Scientist: The target is a gamma-glutamylcyclotransferase AIG2-like domain-containing protein, and the binder is a nanobody.

Target sequence: MDRSHCLATYGTLAPGRANHHQLAQLQGSWQAGHVTGHLVAHGWAASMGFPAFIPDEGGAAVAVQLFRSPNLPAHWARLDAFEGTDYRRVAIDVVTDQGRVPAWIYVYAGVGG

Starting nanobody: QVKLQESGGGLVQPGGSLRLSCASSVPVDSLLFMGWYRQAPGKQRELVAGIFQDGDAFYADSVKGRFTISRDDAKNTVFLQMNSLTTEDTAVYYCNAKRLTDYYVRSYWGQGTQVTVSS

A model of the two together, with the target as the first chain:
């Protein structure tokens, strides 16, 4: 399954989290995996539970939930708008027990807008 | 490409202070993240402090309260003010910049600057 059908999340889009409703209507599956980098608290958002992921090949394994959906290509514009200008969608590989999966992930950039 | 030049390392007594600088060949407010990493002999490189594109800062627990990262956009330079230094802070300090290009994050590294804390 190619990148356009895969979303990795460490945040509130995952099942049981505050913003999962953004994905709940899409057909798909969830699988545990990890990405490599740093998961850090930043600024005032640290106390609010808004961690920032920093991709880094030399970093640690950061647990993510991998969502696969044939419907995602029709929804990237909406998801990008929901994440706002503070988050950027970047390419990443997720490591699963079935191998590496190319996916999208939202990282904090804080560009504002 | 992004070129980074560190300066400000040196030898200092415990309890002393140093200020590291990292000059960037591109506007620092255009980078996704800039950070200071350090590597002590026999240890893995670790992220110590960083600054996001919006100016928000991150600090590792081991340096929180002692180190301050800041950015001067006019000079395209990031600084790390290091106070209350201990021998555990002895390391080569590397400036790192992360740039988002065409949906991919790329890292760029400086050459490193030695910080030695000894009595």
């Amino acid at each position: 399954m190619d990148r356009s059908h895969c979303l990795a999340t460490y945040g509130t889009l995952a099942p049981g989290r505050a913003n999962h409703h953004q994905l709940a209507q899409l057909q798909g599956s969830w699988q545990a995996g990890h990405v490599t980098g740093h998961l850090v608290a930043h600024g005032w958002a640290a106390s609010m539970g808004f961690p920032a992921f920093i991709p880094d090949e030399g970093g640690a394994a950061v647990a993510v939930q991998l969502f696969r959906s044939p419907n995602l290509p029709a929804h990237w514009a909406r998801l990008d708008a929901f994440e706002g200008t503070d988050y950027r969608r970047v390419a990443i590989d997720v490591v699963t027990d079935q191998g590496r999966v190319p996916a999208w992930i939202y990282v904090y950039a804080g560009v504002g807008g | 490409q992004v070129k980074l030049q560190e300066s400000g390392g040196g030898l200092v007594q415990p309890g002393g202070s140093l200020r590291l600088s990292c000059a960037s060949s591109v506007p620092v407010d255009s980078l996704l993240f800039m950070g200071w990493y350090r590597q002590a002999p026999g240890k893995q490189r670790e992220l110590v402090a960083g600054i996001f594109q919006d100016g928000d800062a991150f600090y590792a627990d081991s340096v929180k309260g002692r180190f301050t990262i800041s950015r001067d956009d006019a000079k395209n330079t990031v600084f790390l003010q290091m106070n209350s230094l201990t021998t555990e802070d002895t390391a080569v300090y590397y400036c790192n910049a992360k740039r988002l290009t065409d949906y991919y994050v790329r890292s760029y590294w400086g050459q490193g600057t030695q910080v030695t804390v000894s009595s």

What is the site like?

Colleague: It is mostly strands and adjoining loops, with hydrophobic target residues such as V40, I54, V90 and Y108 near the charged D56 and R88. All three CDRs and some framework residues meet it. Numbering runs sequentially along each chain, without an antibody scheme. Every structure and binding effect here is predicted by computation, not measured.

Scientist: What happens with F52Y, Q53D and Y104L in the nanobody?

Colleague: That mutant is far inferior by the score, with no reliable pose. In the starting design, CDR2's F52 nestles among target V40, H42, A52, I54 and Y108. An added hydroxyl may fit poorly there, though the new charge at binder 53 or the smaller side chain at 104 could also matter.

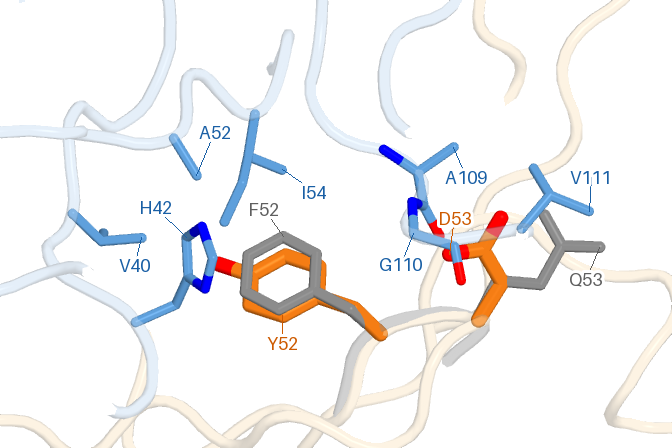
F52Y and Q53D overlaid on the earlier pose near target H42, I54 and A109, with old side chains gray, new ones orange and target residues blue. The close-ups each come from a single predicted structure, whose polar contacts are dashed; the text follows the consensus of the predictions, so the two can differ.

Scientist: And D56N, Y103G and Y104R?

Colleague: The score is about level, so the starting design remains the running best. Binder N56 hydrogen-bonds to target Y108, which the aspartate only grazed. In CDR3, G103 gives up packing against target W104 but keeps its backbone hydrogen bond to A91, which needs no side chain. Binder R104 still touches target A91, while bringing positive charge near target R3. Gains and losses may cancel.

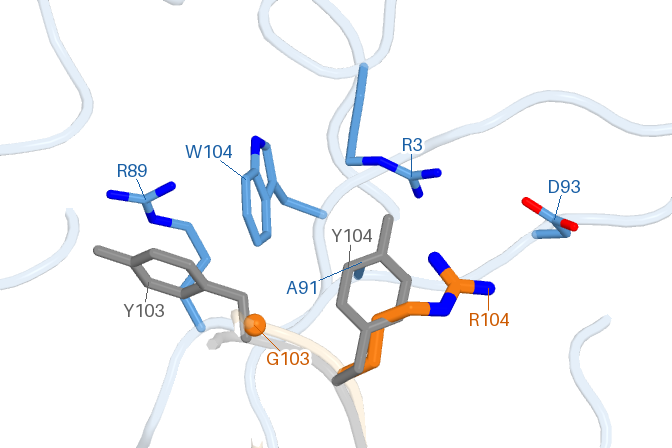
Y103G and Y104R with target R3, A91 and W104.

Scientist: What about L32A, F58I and V105F?

Colleague: By the score it is far inferior, and its placement is uncertain. All three original residues make hydrophobic contacts: binder L32 with target V107 and A109, F58 with target V40, and V105 with target P55 and V90. Shrinking two and enlarging the third plausibly spoils the fit.

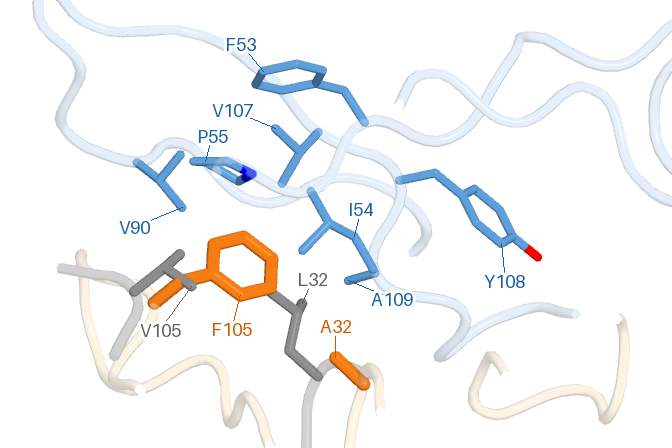
V105F and L32A with target P55, V90, V107 and A109.

Scientist: How do L32Q and F52V fare?

Colleague: They are far inferior by the score, again without a dependable pose. Glutamine puts a polar group in CDR1 where leucine met target V107 and A109, and valine probably cannot span the space that binder F52 fills. Either could be responsible.

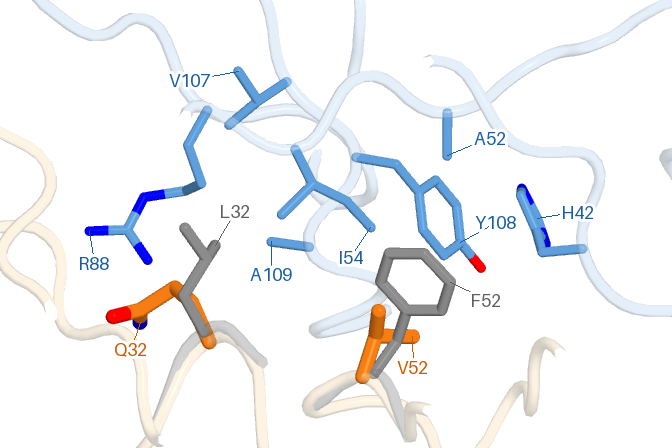
F52V and L32Q overlaid on the earlier pose near target A52, I54, V107 and Y108.

Scientist: Suppose we take F58W with L100S.

Colleague: This mutant is far inferior by the score. Binder W58 rests on target V40, as phenylalanine did. In CDR3, however, S100 hardly reaches target R88 and V90, which leucine packed against. That lost hydrophobic cover is the likelier cause, though the tryptophan is not cleared.

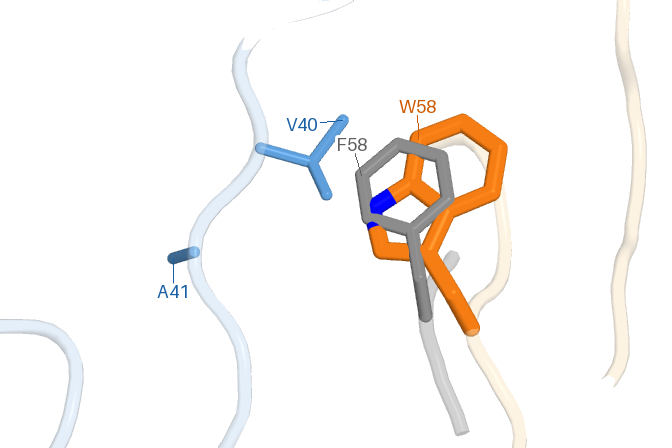
F58W beside target V40 and A41.

Scientist: What do D56N and L100I do?

Colleague: They are superior by the score, and both carry forward in the new running best. Binder N56 now lies against target H42 and W44, while I100 preserves the packing on target R88 and V90. Binder D54 also gains a backbone hydrogen bond with target G110. A neutral amide may sit beside those rings more comfortably than a carboxylate, but the edits' shares cannot be separated.

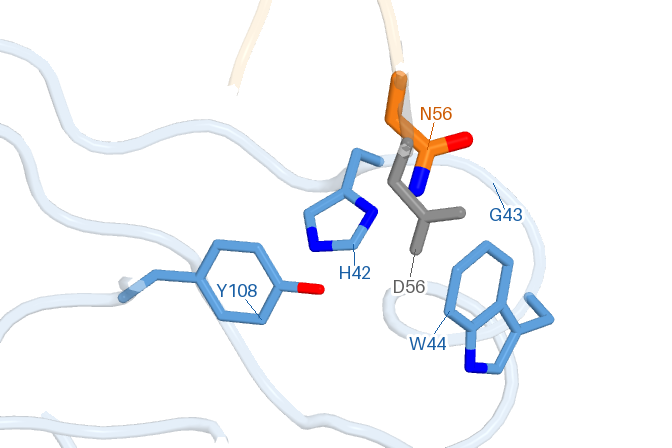
D56N among target H42, G43, W44 and Y108.

Scientist: On that background, what about L32W, K98L and Y104R?

Colleague: The mutant is superior by the score and becomes the running best, with all three retained. Binder L32 had been touching target I54 and A109. W32 packs against target P55 and V107 and hydrogen-bonds to the backbone of Y108 and A109. Tryptophan offers both a broad face and an NH donor, which may suit this spot.

Scientist: And the other two edits?

Colleague: Binder L98 in CDR3 loses lysine's salt bridge to target D56 and only brushes I54 and P55. Binder R104 keeps contact with target A91, close to the like charge of R3. Neither looks helpful, so W32 is the plausible contributor, although it is not isolated.

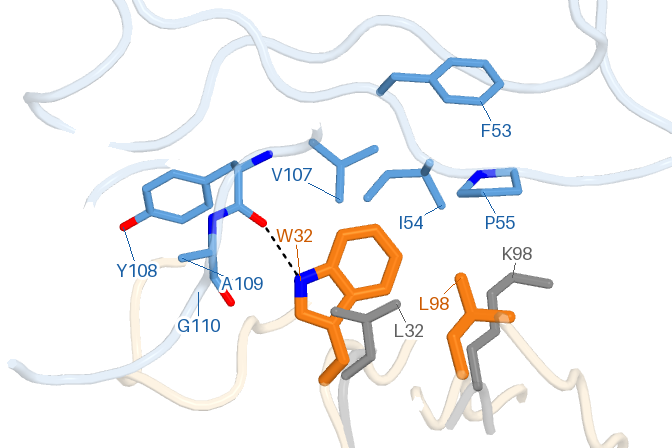
L32W and K98L with target I54, P55, V107, Y108 and A109.

Scientist: What comes of F33V and D102E?

Colleague: There is no real change by the score, and neither is kept. In CDR1, V33 still packs against target I54, so a smaller hydrophobic side chain seems sufficient. Binder 102 makes no lasting target contact with either acid.

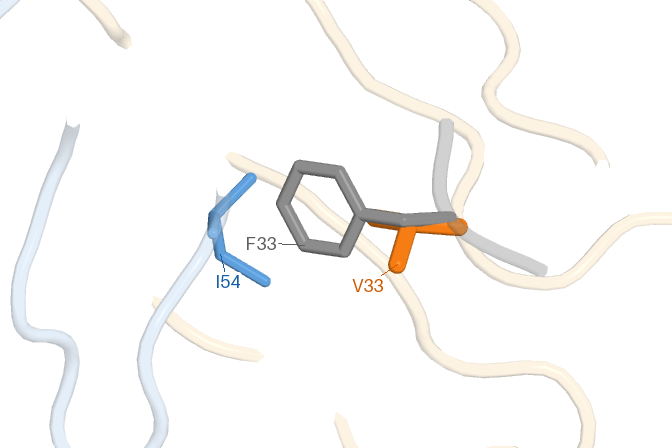
F33V beside target I54.

Scientist: And F33V with A57T and L98Y?

Colleague: That roughly ties by the score, leaving the running best unchanged. Binder V33 holds its contact with target I54, and T57 in CDR2 merely skims the target loop around H42. Binder Y98 reaches further than leucine, packing against target I54 and D56 and hydrogen-bonding to D56. Meanwhile binder F52 loses target I54, perhaps offsetting that.

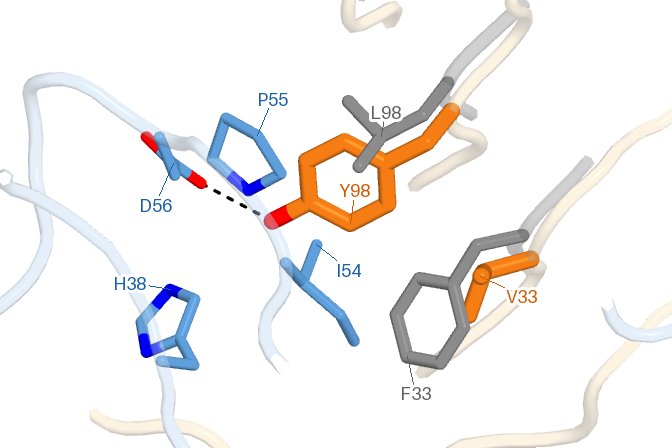
L98Y and F33V with target H38, I54, P55 and D56.

Scientist: How about A57T, L98Y and Y103G?

Colleague: It is inferior by the score. Binder T57 gains a hydrogen bond to target H42 involving the backbone, and Y98 packs against target I54 and P55, bonding to P55's backbone. Binder G103 keeps its bond to target A91 but loses W104. The missing ring could matter, or tyrosine may be awkward at 98.

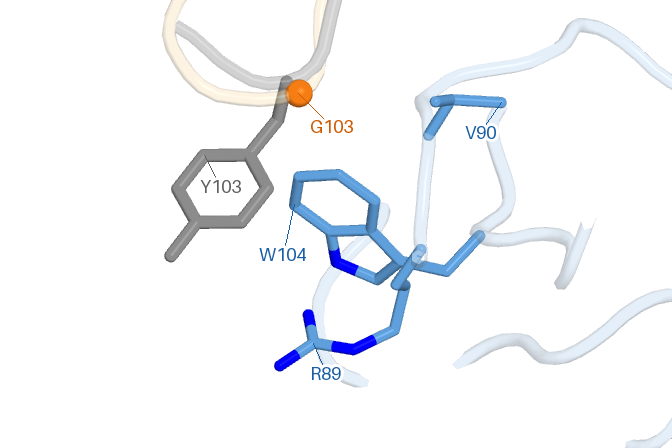
Y103G near target R89, V90 and W104.

Scientist: What if it is just A57T and L98Y?

Colleague: That too is inferior by the score, so a decline does not require Y103G. Binder T57 only grazes target G43, W44 and A45, while Y98 packs against target I54 and D56 and hydrogen-bonds to D56. These contacts do not explain the drop. Since the same pair tied when F33V was present, a smaller binder residue 33 may help accommodate them.

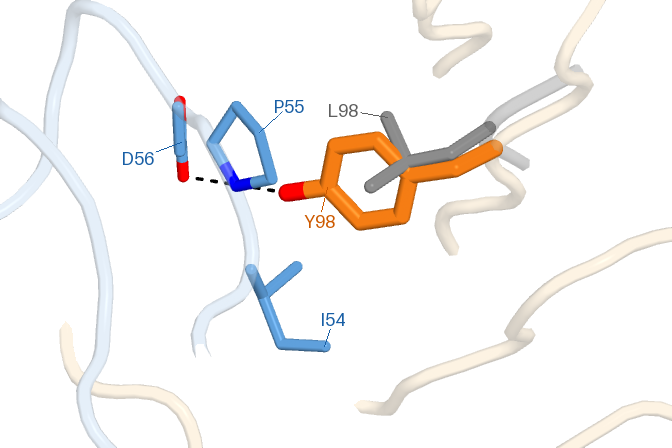
L98Y beside target I54, P55 and D56.

Scientist: Where do T101S and Y103G land?

Colleague: About even by the score, and they are not adopted. Binder 101 has no stable target contact before or after. Binder G103 again loses target W104 while keeping the backbone bond to A91, which suggests the tyrosine ring is dispensable here.

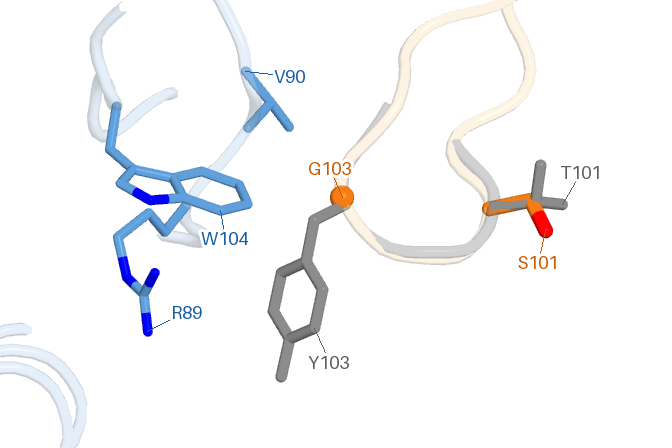
Y103G and T101S near target R89, V90 and W104.

Scientist: Consider N56S, L98W and I100F.

Colleague: By the score, the mutant is far inferior. Binder S56 loses asparagine's hydrogen bond to target Y108, and binder D54 stops packing against that ring. Binder W98 spreads over target I54, P55 and D56, while F100 adds target V107 and A109 to R88 and V90. The two bulky rings may disturb the fit despite touching more, or the loosened hold on Y108 may be costly.

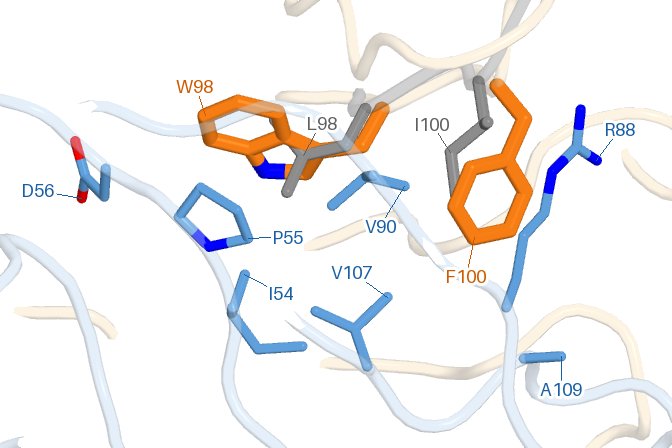
I100F and L98W with target I54, D56, R88, V90 and V107.

Scientist: And L98Y paired with Y103G?

Colleague: The pair is inferior by the score. Binder Y98 packs against target I54 and P55 and bonds to P55's backbone, and G103 retains only its backbone bond to target A91. Because Y103G was tolerated alongside T101S, suspicion falls on Y98, which has declined in each mutant that retains binder F33.

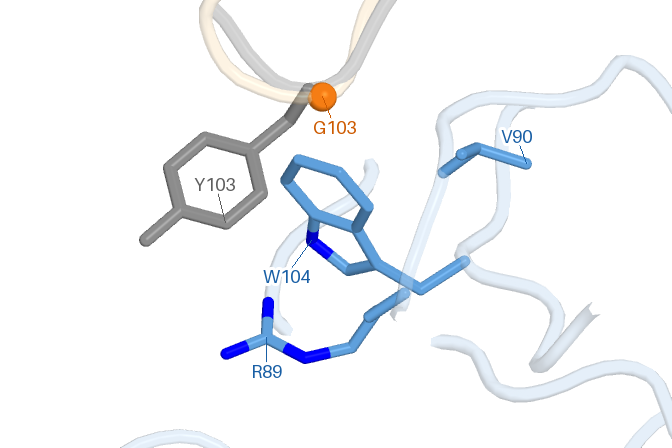
Y103G with target R89, V90 and W104.

Scientist: What is the result of D54T, A57E and I100Q?

Colleague: It is far inferior by the score, and no trustworthy pose emerges. In the running best, CDR2's D54 hydrogen-bonds to target Y108 and to G110's backbone, and touches V111. Threonine may not reproduce that arrangement. The other edits put a charge near target H42 and a polar amide by target V90, so the cause is unresolved.

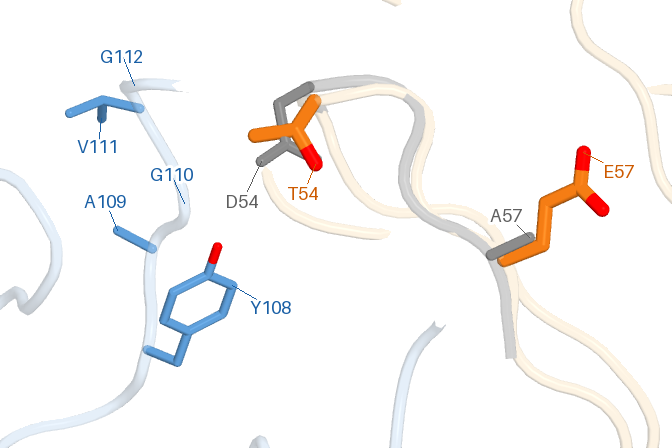
D54T and A57E with target Y108, G110 and V111.

Scientist: What about F58A, L98V and I100A?

Colleague: The score rates it far inferior, with no settled placement. All three side chains shrink. Binder 58 had covered target V40, and binder 100 had covered target R88 and V90, so removing that packing probably costs more than trimming the lightly engaged L98.

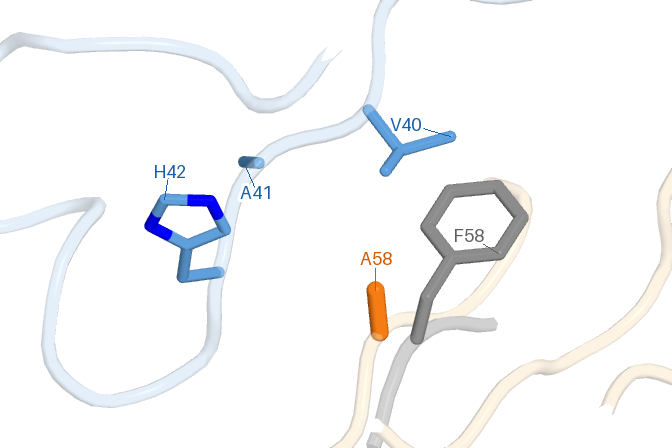
F58A beside target V40, A41 and H42.

Scientist: And F52L, I100M and R104K?

Colleague: This mutant is far inferior by the score. Binder L52 keeps target H42 and Y108 but loses A52, I54 and G110, and nearby binder D54 loses its backbone bond to target G110. Binder M100 still meets target R88 and V90, whereas K104 lets go of target A91. Losing the flat ring at 52 is a likely cause, though not an isolated one.

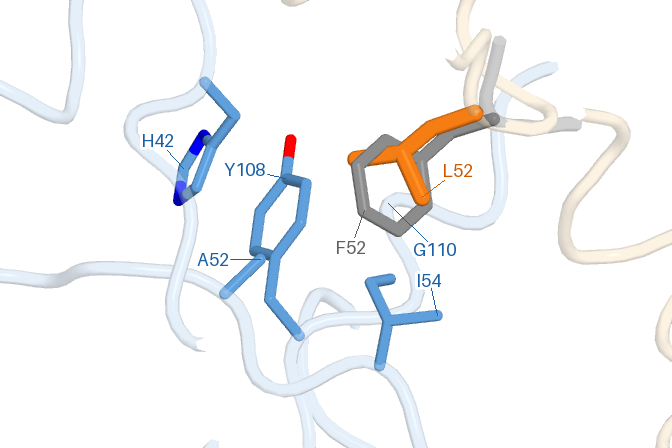
F52L among target H42, A52, I54, Y108 and G110.

Scientist: Which design is best overall?

Colleague: The one carrying L32W, D56N, K98L, L100I and Y104R. It is superior to the start by the score, and its predicted interface is confident.

Final nanobody: QVKLQESGGGLVQPGGSLRLSCASSVPVDSLWFMGWYRQAPGKQRELVAGIFQDGNAFYADSVKGRFTISRDDAKNTVFLQMNSLTTEDTAVYYCNALRITDYRVRSYWGQGTQVTVSS

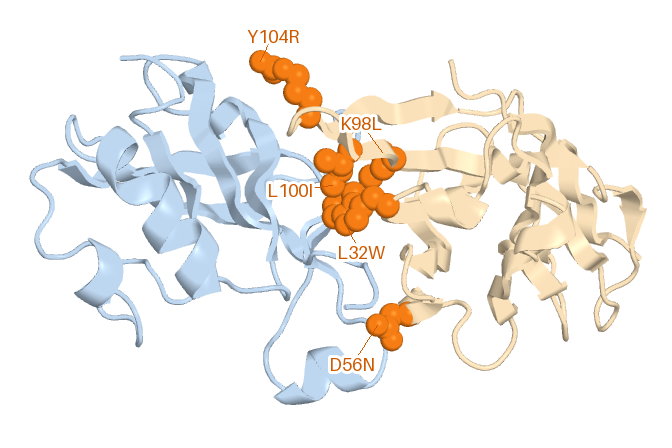
The whole final complex, with the target pale blue, the binder pale orange and side chains that differ from the start as orange spheres.

Scientist: So what does this target want from a binder?

Colleague: The predictions favor hydrophobic side chains of the proper size, supported by hydrogen bonds around target Y108. In CDR2, that means phenylalanine at 52 between target H42, I54 and Y108, aspartate at 54 and asparagine at 56 bonding to Y108, and phenylalanine at 58 over target V40. In CDR1, they favor tryptophan at 32, against target P55 and V107. In CDR3, they favor isoleucine at 100 on target R88 and V90, valine at 105 beside it, and a backbone bond from 103 to target A91.

There appears to be latitude at binder 33, 101, 102 and 103, and the salt bridge from binder 98 seems unnecessary. The predictions argue against replacing binder F52, putting small or polar residues at 100, or placing large rings at 98 while F33 remains. Those lessons come from combined edits, so each is an inference, but extra contacts alone do not ensure better predicted binding.